Biochemist: The target is a DUF6906 family protein from Bacillaceae: MTARTIRLKHLNKNGRPVGYFGFFNNMKHLKEIFERHGIDQHTLVQPVLIEGVEISSDRIQDMFSQLNKIIVPKREESGPVKHGKVPTKKQKEAMQKAGLDPKNWLVVKNLTGELHLVNRETPSKKRVVPA

The starting binder is a nanobody, numbered sequentially rather than by an antibody scheme: QVQLQESGGGLVQAGGSLRLSCAASGITSSETLSAWYRQTPGKQRERIAIIGSGEPPFYVDSVKGRFTISRDDAKNTMYLQMNSLIPEDTAVYYCNLIKFDYLRENNFWGRGTQVTVSS

In silico complex, binder last:
Amino acid sequence: MTARTIRLKHLNKNGRPVGYFGFFNNMKHLKEIFERHGIDQHTLVQPVLIEGVEISSDRIQDMFSQLNKIIVPKREESGPVKHGKVPTKKQKEAMQKAGLDPKNWLVVKNLTGELHLVNRETPSKKRVVPA
Amino acid sequence: QVQLQESGGGLVQAGGSLRLSCAASGITSSETLSAWYRQTPGKQRERIAIIGSGEPPFYVDSVKGRFTISRDDAKNTMYLQMNSLIPEDTAVYYCNLIKFDYLRENNFWGRGTQVTVSS
């Protein structure tokens, strides 16, 4: 399994182009990213670069054809966070040390030395803090 | 202008641990993707871990569960914690920061640090 970088622009809810630069592990992961950011065939602004290489309009269409076959819970339909948990007292303390308000964040993963967090009201906002 | 300085490499016995550090200057790491690569002689450089963009870190299968990538954006420093090392981990390790401006991807690389795992 490997990850690939992706860079694009898309129209936000105000109709303004904004950039996204990240990575995806597989097409399901890419679908999740696109759902969180409101990226679809109507909001996407070309060019799209994968591993730093611009992909053609035909390959972008193929990408959306594949993505449209994948079903993921939508952010609004799944509630604020589908897998997040209310932080424990220790986890709240770690968030406070990192300058975050624990009331606004849910824990998605608790790994050795790291907490992976998602914002309750804006699930596309994610943070990793030391634990 | 942008400089990456790696540290923490060296010789270690199998089963041991090392922590690699990559200090960045001239760039703010919080707006970049950060990765570790490794390369053995005769093979292409392999991306083994990547972090950024608010996604969980990714690891290739050969290091998953043993290596941990992390980033301290306040110190502009990326780390690779390497536990349960085996001789197959012997390689030159490179840190990589990727910053994207409008039409160009800018890759920044460290010089590499040798990690040697003896049996």

How does it sit?

Structural biologist: Every structure and change in binding here is computed, not measured. The binder's Leu33, Ile98 and Phe100 gather around the target's Phe21, while its Ile50, Glu55 and Phe58 cover Phe23 on the same target strand. Binder Glu55 and Arg47 form salt bridges with target Arg36 and Glu51, respectively.

Biochemist: Would Gly54→Gln, in CDR2, hurt the binder's grip?

Structural biologist: Yes, it is predicted to weaken binding, so the starting design stays. Glycine has no steady contact, whereas glutamine hydrogen-bonds to target His37, and binder Glu55 gains a bond to target Tyr20. These gains don't explain the decline.

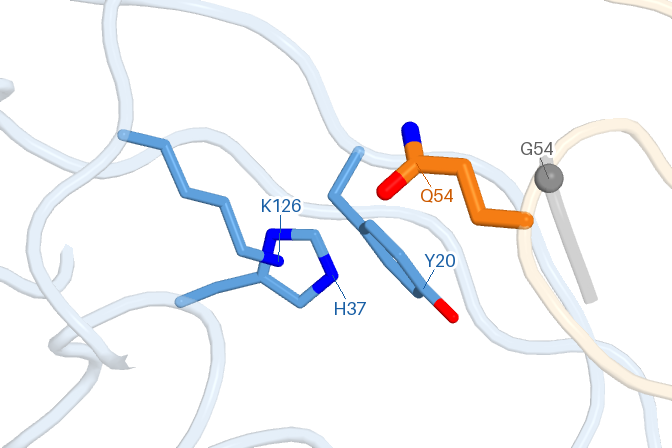
Gly54→Gln, with the old residue gray, the new orange, and target Tyr20, His37 and Lys126 blue. Each close-up shows one of several predicted models, with close polar atoms joined by dashes; the description keeps to bonds found in a majority of the models.

Biochemist: True or false: with Phe58→Ala in CDR2, the binder no longer binds as well as the running best.

Structural biologist: False; it is predicted to bind better, and becomes the running best. Phenylalanine lies against the target's first three residues, Phe23 and Asn25; alanine keeps only Phe23. The binder shifts, its Glu31 pairing with target Lys125, its Pro56 meeting target Pro130, and its Arg71 bonding to the backbone of target Gly99. Removing the ring may let it settle more favorably.

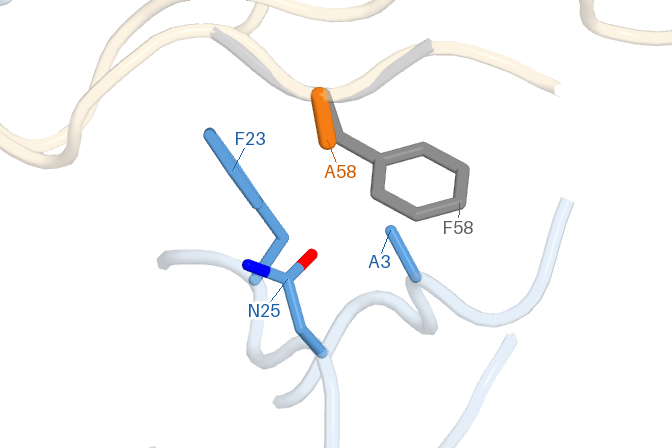
Phe58→Ala near target Ala3, Phe23 and Asn25, with the old binder overlaid on the new pose.

Biochemist: Does Gly54→Ile bring about stronger binding than that of the running best?

Structural biologist: No, predicted binding weakens sharply. In the running best, Gly54 shares a backbone hydrogen bond with target Ala98. Isoleucine leans on target Tyr20 instead, and the binder moves. Its Tyr102 reaches target Pro130, but the contacts just gained by Glu31, Pro56 and Arg71 vanish. A branched side chain may not fit that arrangement.

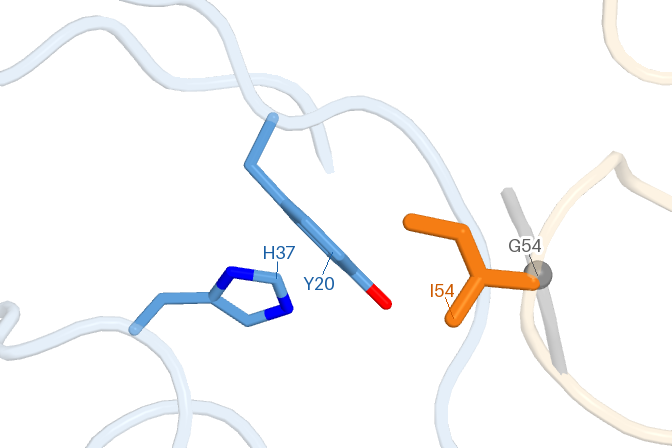
Gly54→Ile near target Tyr20 and His37, with the old binder overlaid on the new pose.

Biochemist: True or false: the CDR2 mutant Gly52→Arg/Ser53→Leu/Tyr59→Phe binds less tightly than the running best.

Structural biologist: True, far less tightly in the prediction, with no reliable placement on the target. The original residues only graze it, Gly52 and Ser53 around target Phe23 and Tyr59 at target Met1. There may be little room for arginine or leucine, though no single mutation can be blamed.

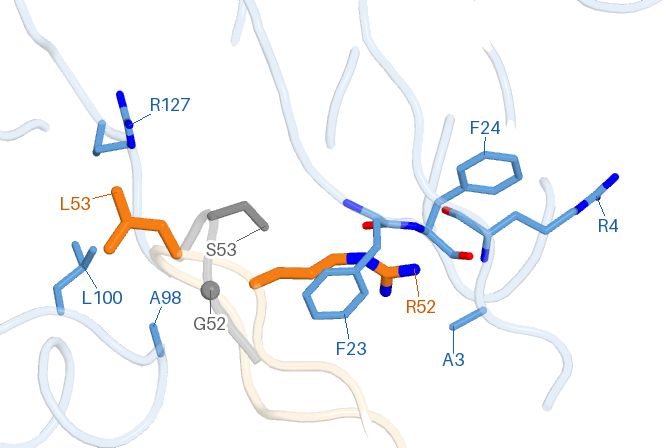
Ser53→Leu and Gly52→Arg overlaid on the earlier pose, near target Arg4, Phe23 and Ala98.

Biochemist: Could Ile50→Tyr/Gly54→Val/Tyr59→Ile, also in CDR2, weaken the interaction?

Structural biologist: Yes, it is expected to weaken it greatly. No dependable pose emerges, so I can only infer that tyrosine disturbs Ile50's fit against target Phe23, or that valine disrupts Gly54's backbone bond to target Ala98.

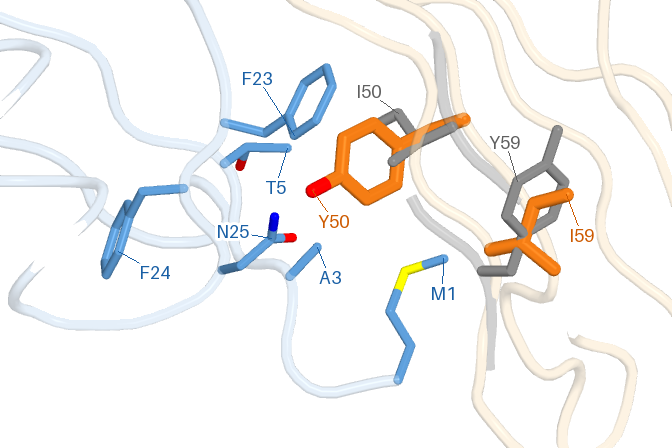
Ile50→Tyr and Tyr59→Ile overlaid on the earlier pose, near target Met1, Phe23 and Asn25.

Biochemist: Would Glu31→Asp/Glu55→Thr/Glu105→Thr, one mutation in each CDR, hurt the grip?

Structural biologist: Yes, the modelled grip is much weaker, and the pose uncertain. In the running best, Glu31 pairs with target Lys125 and Glu105 bonds to the backbone of target Gly52. Glu55 lies along target Phe23, His29 and Ile33, bonding to His29 and pairing with Arg36. All the replacements are shorter and both threonines lack the charge, so lost reach and charge are plausible causes.

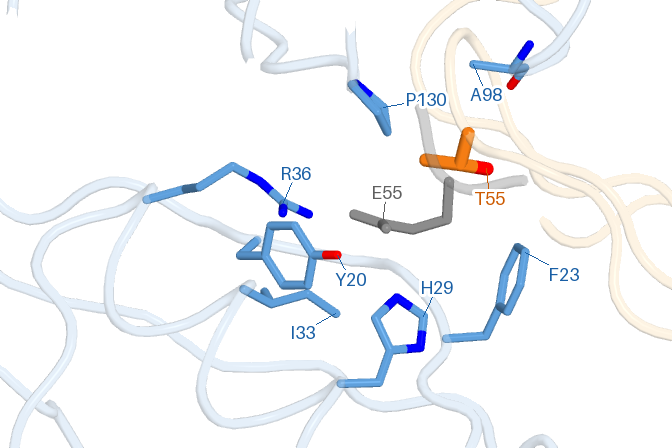
Glu55→Thr overlaid on the earlier pose, near target Phe23, His29, Ile33 and Arg36.

Biochemist: True or false: with Ile98→Leu/Phe100→Trp/Glu105→Asp in CDR3, the binder no longer matches the running best.

Structural biologist: It surpasses it: predicted binding improves, and these mutations are carried forward with Ala58. Leu98 keeps the contact with target Phe21. Trp100 retains target Arg7 and Phe21, and its broader ring adds Lys9 and Gly19. Asp105 trades the bond to target Gly52 for contact with Phe21 and a salt bridge to Arg7. Wider coverage and charge pairing could both help, but their shares can't be separated.

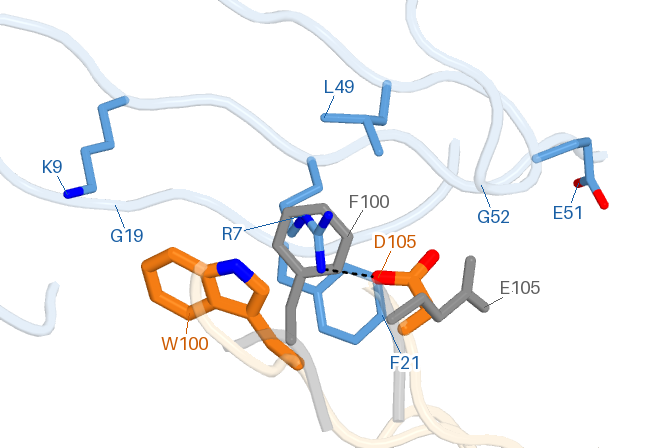
Phe100→Trp and Glu105→Asp with target Arg7, Lys9, Gly19 and Phe21.

Biochemist: Does Ser53→Leu/Ala58→Gly/Tyr102→Asp bring about stronger binding?

Structural biologist: No, computed binding weakens. Leu53 turns a glancing contact with target Phe21 into a firm one, and binder Pro56 gains a backbone bond to target Asn25. However, Gly58 hardly reaches target Phe23, and Trp100 loses target Lys9. Binder position 102 only brushes target Arg7 either way. Alanine's methyl may be worth keeping.

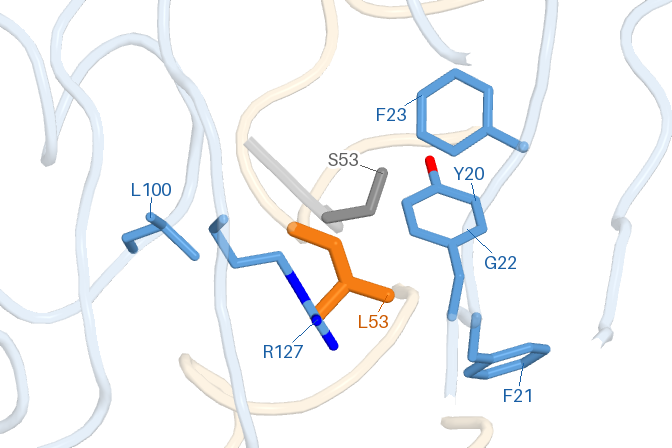
Ser53→Leu with target Tyr20, Phe21, Gly22 and Phe23.

Biochemist: True or false: Gly52→Phe/Leu103→Ile/Asp105→Glu binds less tightly than the running best.

Structural biologist: True, by a wide predicted margin, and without a trustworthy pose. Beforehand, target Arg7 holds both Leu103's backbone and Asp105's carboxylate, while binder Gly52 skims target Phe23. A ring at 52 might crowd the strand, or the CDR3 mutations might loosen the hold on that arginine.

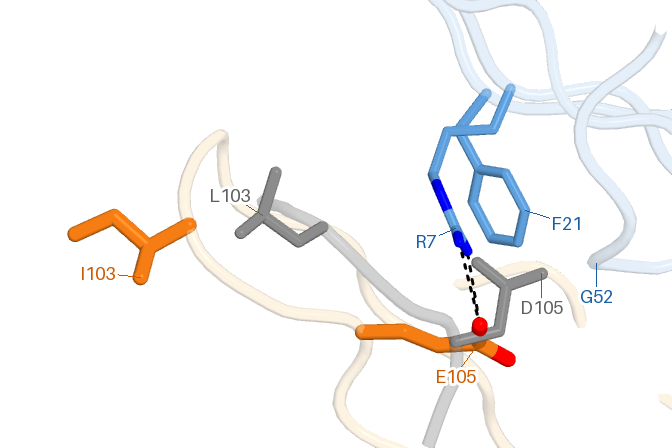
Asp105→Glu and Leu103→Ile with target Arg7, Phe21 and Gly52.

Biochemist: Could Leu103→Tyr alone weaken the interaction?

Structural biologist: Unlikely; it is predicted to stay similar, and the running best stands. The pose shifts, and the backbone bond to target Arg7 gives way to a faint touch, suggesting that this bond is dispensable.

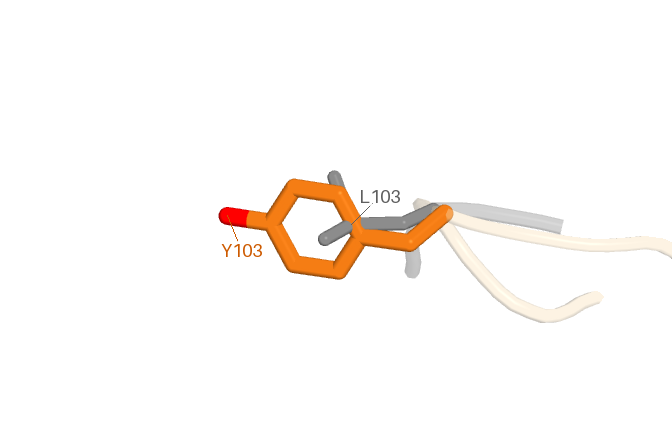
Leu103→Tyr, with the old binder overlaid on the new pose and no target residue near enough to draw.

Biochemist: Would Leu33→Phe/Glu55→Trp/Ala58→Trp hurt the grip?

Structural biologist: Yes, severely, according to the prediction, which finds no convincing pose. Leu33 in CDR1 normally fits against target Thr5, Phe21 and Gly22, while Glu55 and Ala58 meet target Phe23. Large rings probably overfill this area, and tryptophan cannot replace Glu55's salt bridge to target Arg36.

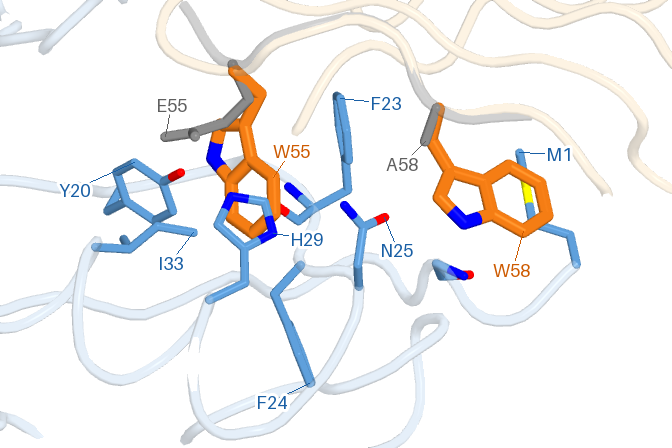
Glu55→Trp and Ala58→Trp overlaid on the earlier pose, near target Phe23, Asn25, His29 and Ile33.

Biochemist: True or false: with Ser53→Gly/Gly54→Asp/Pro56→Ala/Leu98→Met, the binder no longer binds as well.

Structural biologist: False; it is predicted to bind about as well, so the running best is unchanged. Although the pose shifts, binder positions 53 and 56 remain marginal, and Met98 takes over leucine's hydrophobic contact with target Phe21. Gly54 has no steady partner by now, and Asp54 rests against target Lys125, so that glycine is replaceable in this setting.

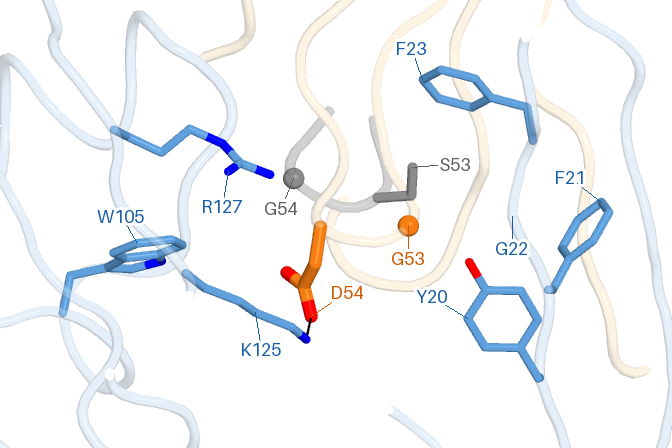
Gly54→Asp and Ser53→Gly with target Tyr20, Phe21, Gly22 and Lys125.

Biochemist: Does Glu31→Met/Ser34→Asn/Lys99→Arg/Leu103→Tyr, across CDR1 and CDR3, bring about stronger binding?

Structural biologist: Yes, stronger binding is predicted, making this the running best. Glu31 no longer has a steady partner, whereas Met31 lies across target Gly19, Tyr20 and Phe21. Trp100 also gains target Leu8. Binder position 34 stays out of steady contact, 99 still just grazes target Phe21, and 103 loses its bond to target Arg7. A flexible, nonpolar methionine beside aromatic rings is the likeliest explanation, though no mutant isolates it.

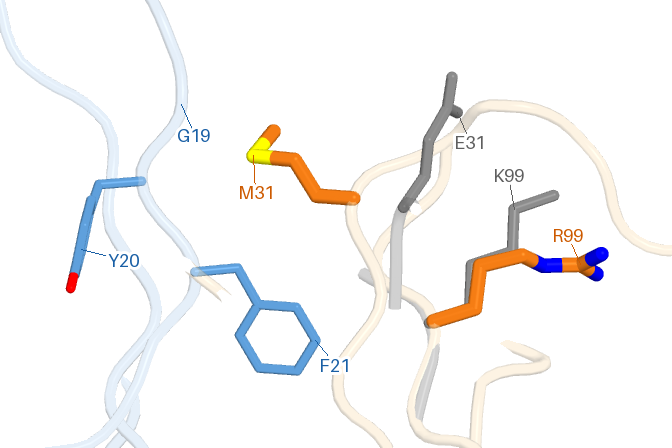
Glu31→Met and Lys99→Arg near target Gly19, Tyr20 and Phe21, with the old binder overlaid on the new pose.

Biochemist: True or false: Met31→Glu/Ala58→Phe/Trp100→Phe binds less tightly than the running best.

Structural biologist: True; restoring these starting residues greatly weakens predicted binding. Glu31 scarcely reaches target Phe21, and Phe100 keeps target Gly19 and Phe21 but gives up Arg7, Leu8, Lys9 and Tyr20. Phe58 touches more than alanine does, yet the pose shifts and binder Arg47, Ile50 and Val60 all lose target Met1. This supports the replaced trio as a group.

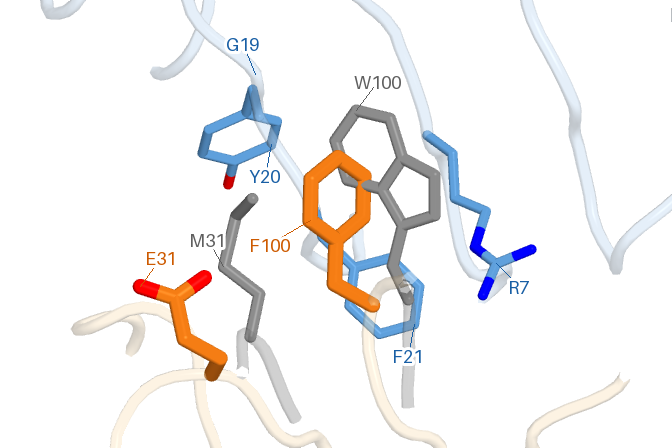
Trp100→Phe and Met31→Glu near target Arg7, Gly19, Tyr20 and Phe21, with the old binder overlaid on the new pose.

Biochemist: Could Gly52→Gln weaken the interaction?

Structural biologist: Yes, a large loss is predicted, with no credible pose. Binder Gly52 makes only slight contact with target Phe23, yet replacing it alone is enough. Presumably the site needs glycine's small size or backbone freedom.

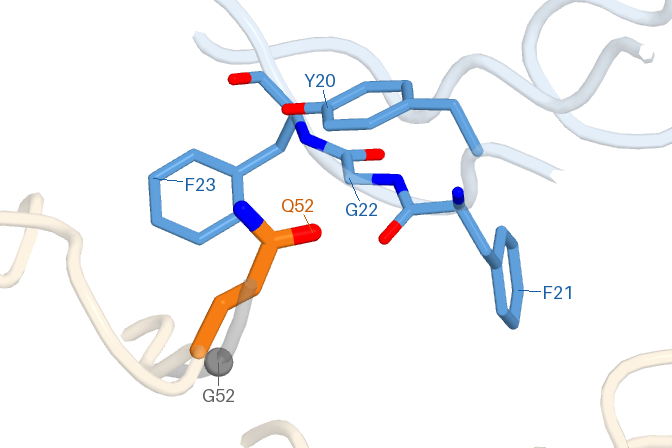
Gly52→Gln overlaid on the earlier pose, near target Tyr20, Phe21, Gly22 and Phe23.

Biochemist: Would Gly52→Glu/Tyr59→His/Leu98→Phe hurt the grip?

Structural biologist: Yes, predicted binding falls steeply, and the placement is unresolved. In the running best, Tyr59 only brushes target Met1, and Leu98 sits against target Phe21, where a ring might crowd. Losing binder Gly52 could suffice, since every mutant replacing it fares much worse.

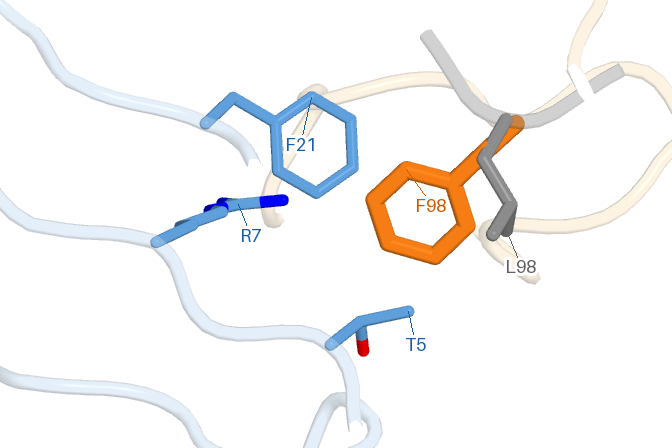
Leu98→Phe overlaid on the earlier pose, near target Thr5, Arg7 and Phe21.

Biochemist: Which design comes out best overall?

Structural biologist: The one carrying Glu31→Met/Ser34→Asn/Phe58→Ala/Ile98→Leu/Lys99→Arg/Phe100→Trp/Leu103→Tyr/Glu105→Asp. It has a confidently modelled interface and is predicted to bind far better than the start: QVQLQESGGGLVQAGGSLRLSCAASGITSSMTLNAWYRQTPGKQRERIAIIGSGEPPAYVDSVKGRFTISRDDAKNTMYLQMNSLIPEDTAVYYCNLLRWDYYRDNNFWGRGTQVTVSS

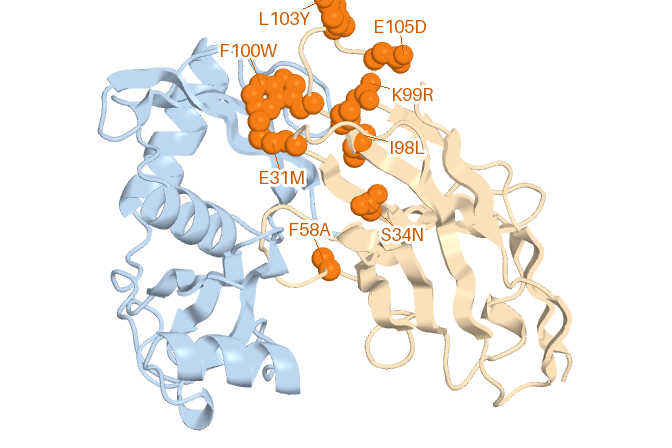
The final complex, with the target pale blue, the binder pale orange and side chains that differ from the start as orange spheres.

Biochemist: So what does this target want from a binder?

Structural biologist: The predictions favor nonpolar cover for its strand from Gly19 to Phe23. The binder's Met31, Leu33, Leu98 and broad Trp100 surround target Phe21, while its Ile50 and small Ala58 meet target Phe23. Around that patch they favor matched charges: binder Glu55 with target Arg36, binder Arg47 with target Glu51, and possibly binder Asp105 near target Arg7, though that pair is not among the final design's main contacts. Binder position 103 accepts leucine or tyrosine.

Above all, they argue against replacing binder Gly52. They also disfavor glutamine or isoleucine at 54, a large ring at 58 and, on the evidence of combined mutations only, new rings at 33, 50 or 98 or losing the acid at 55.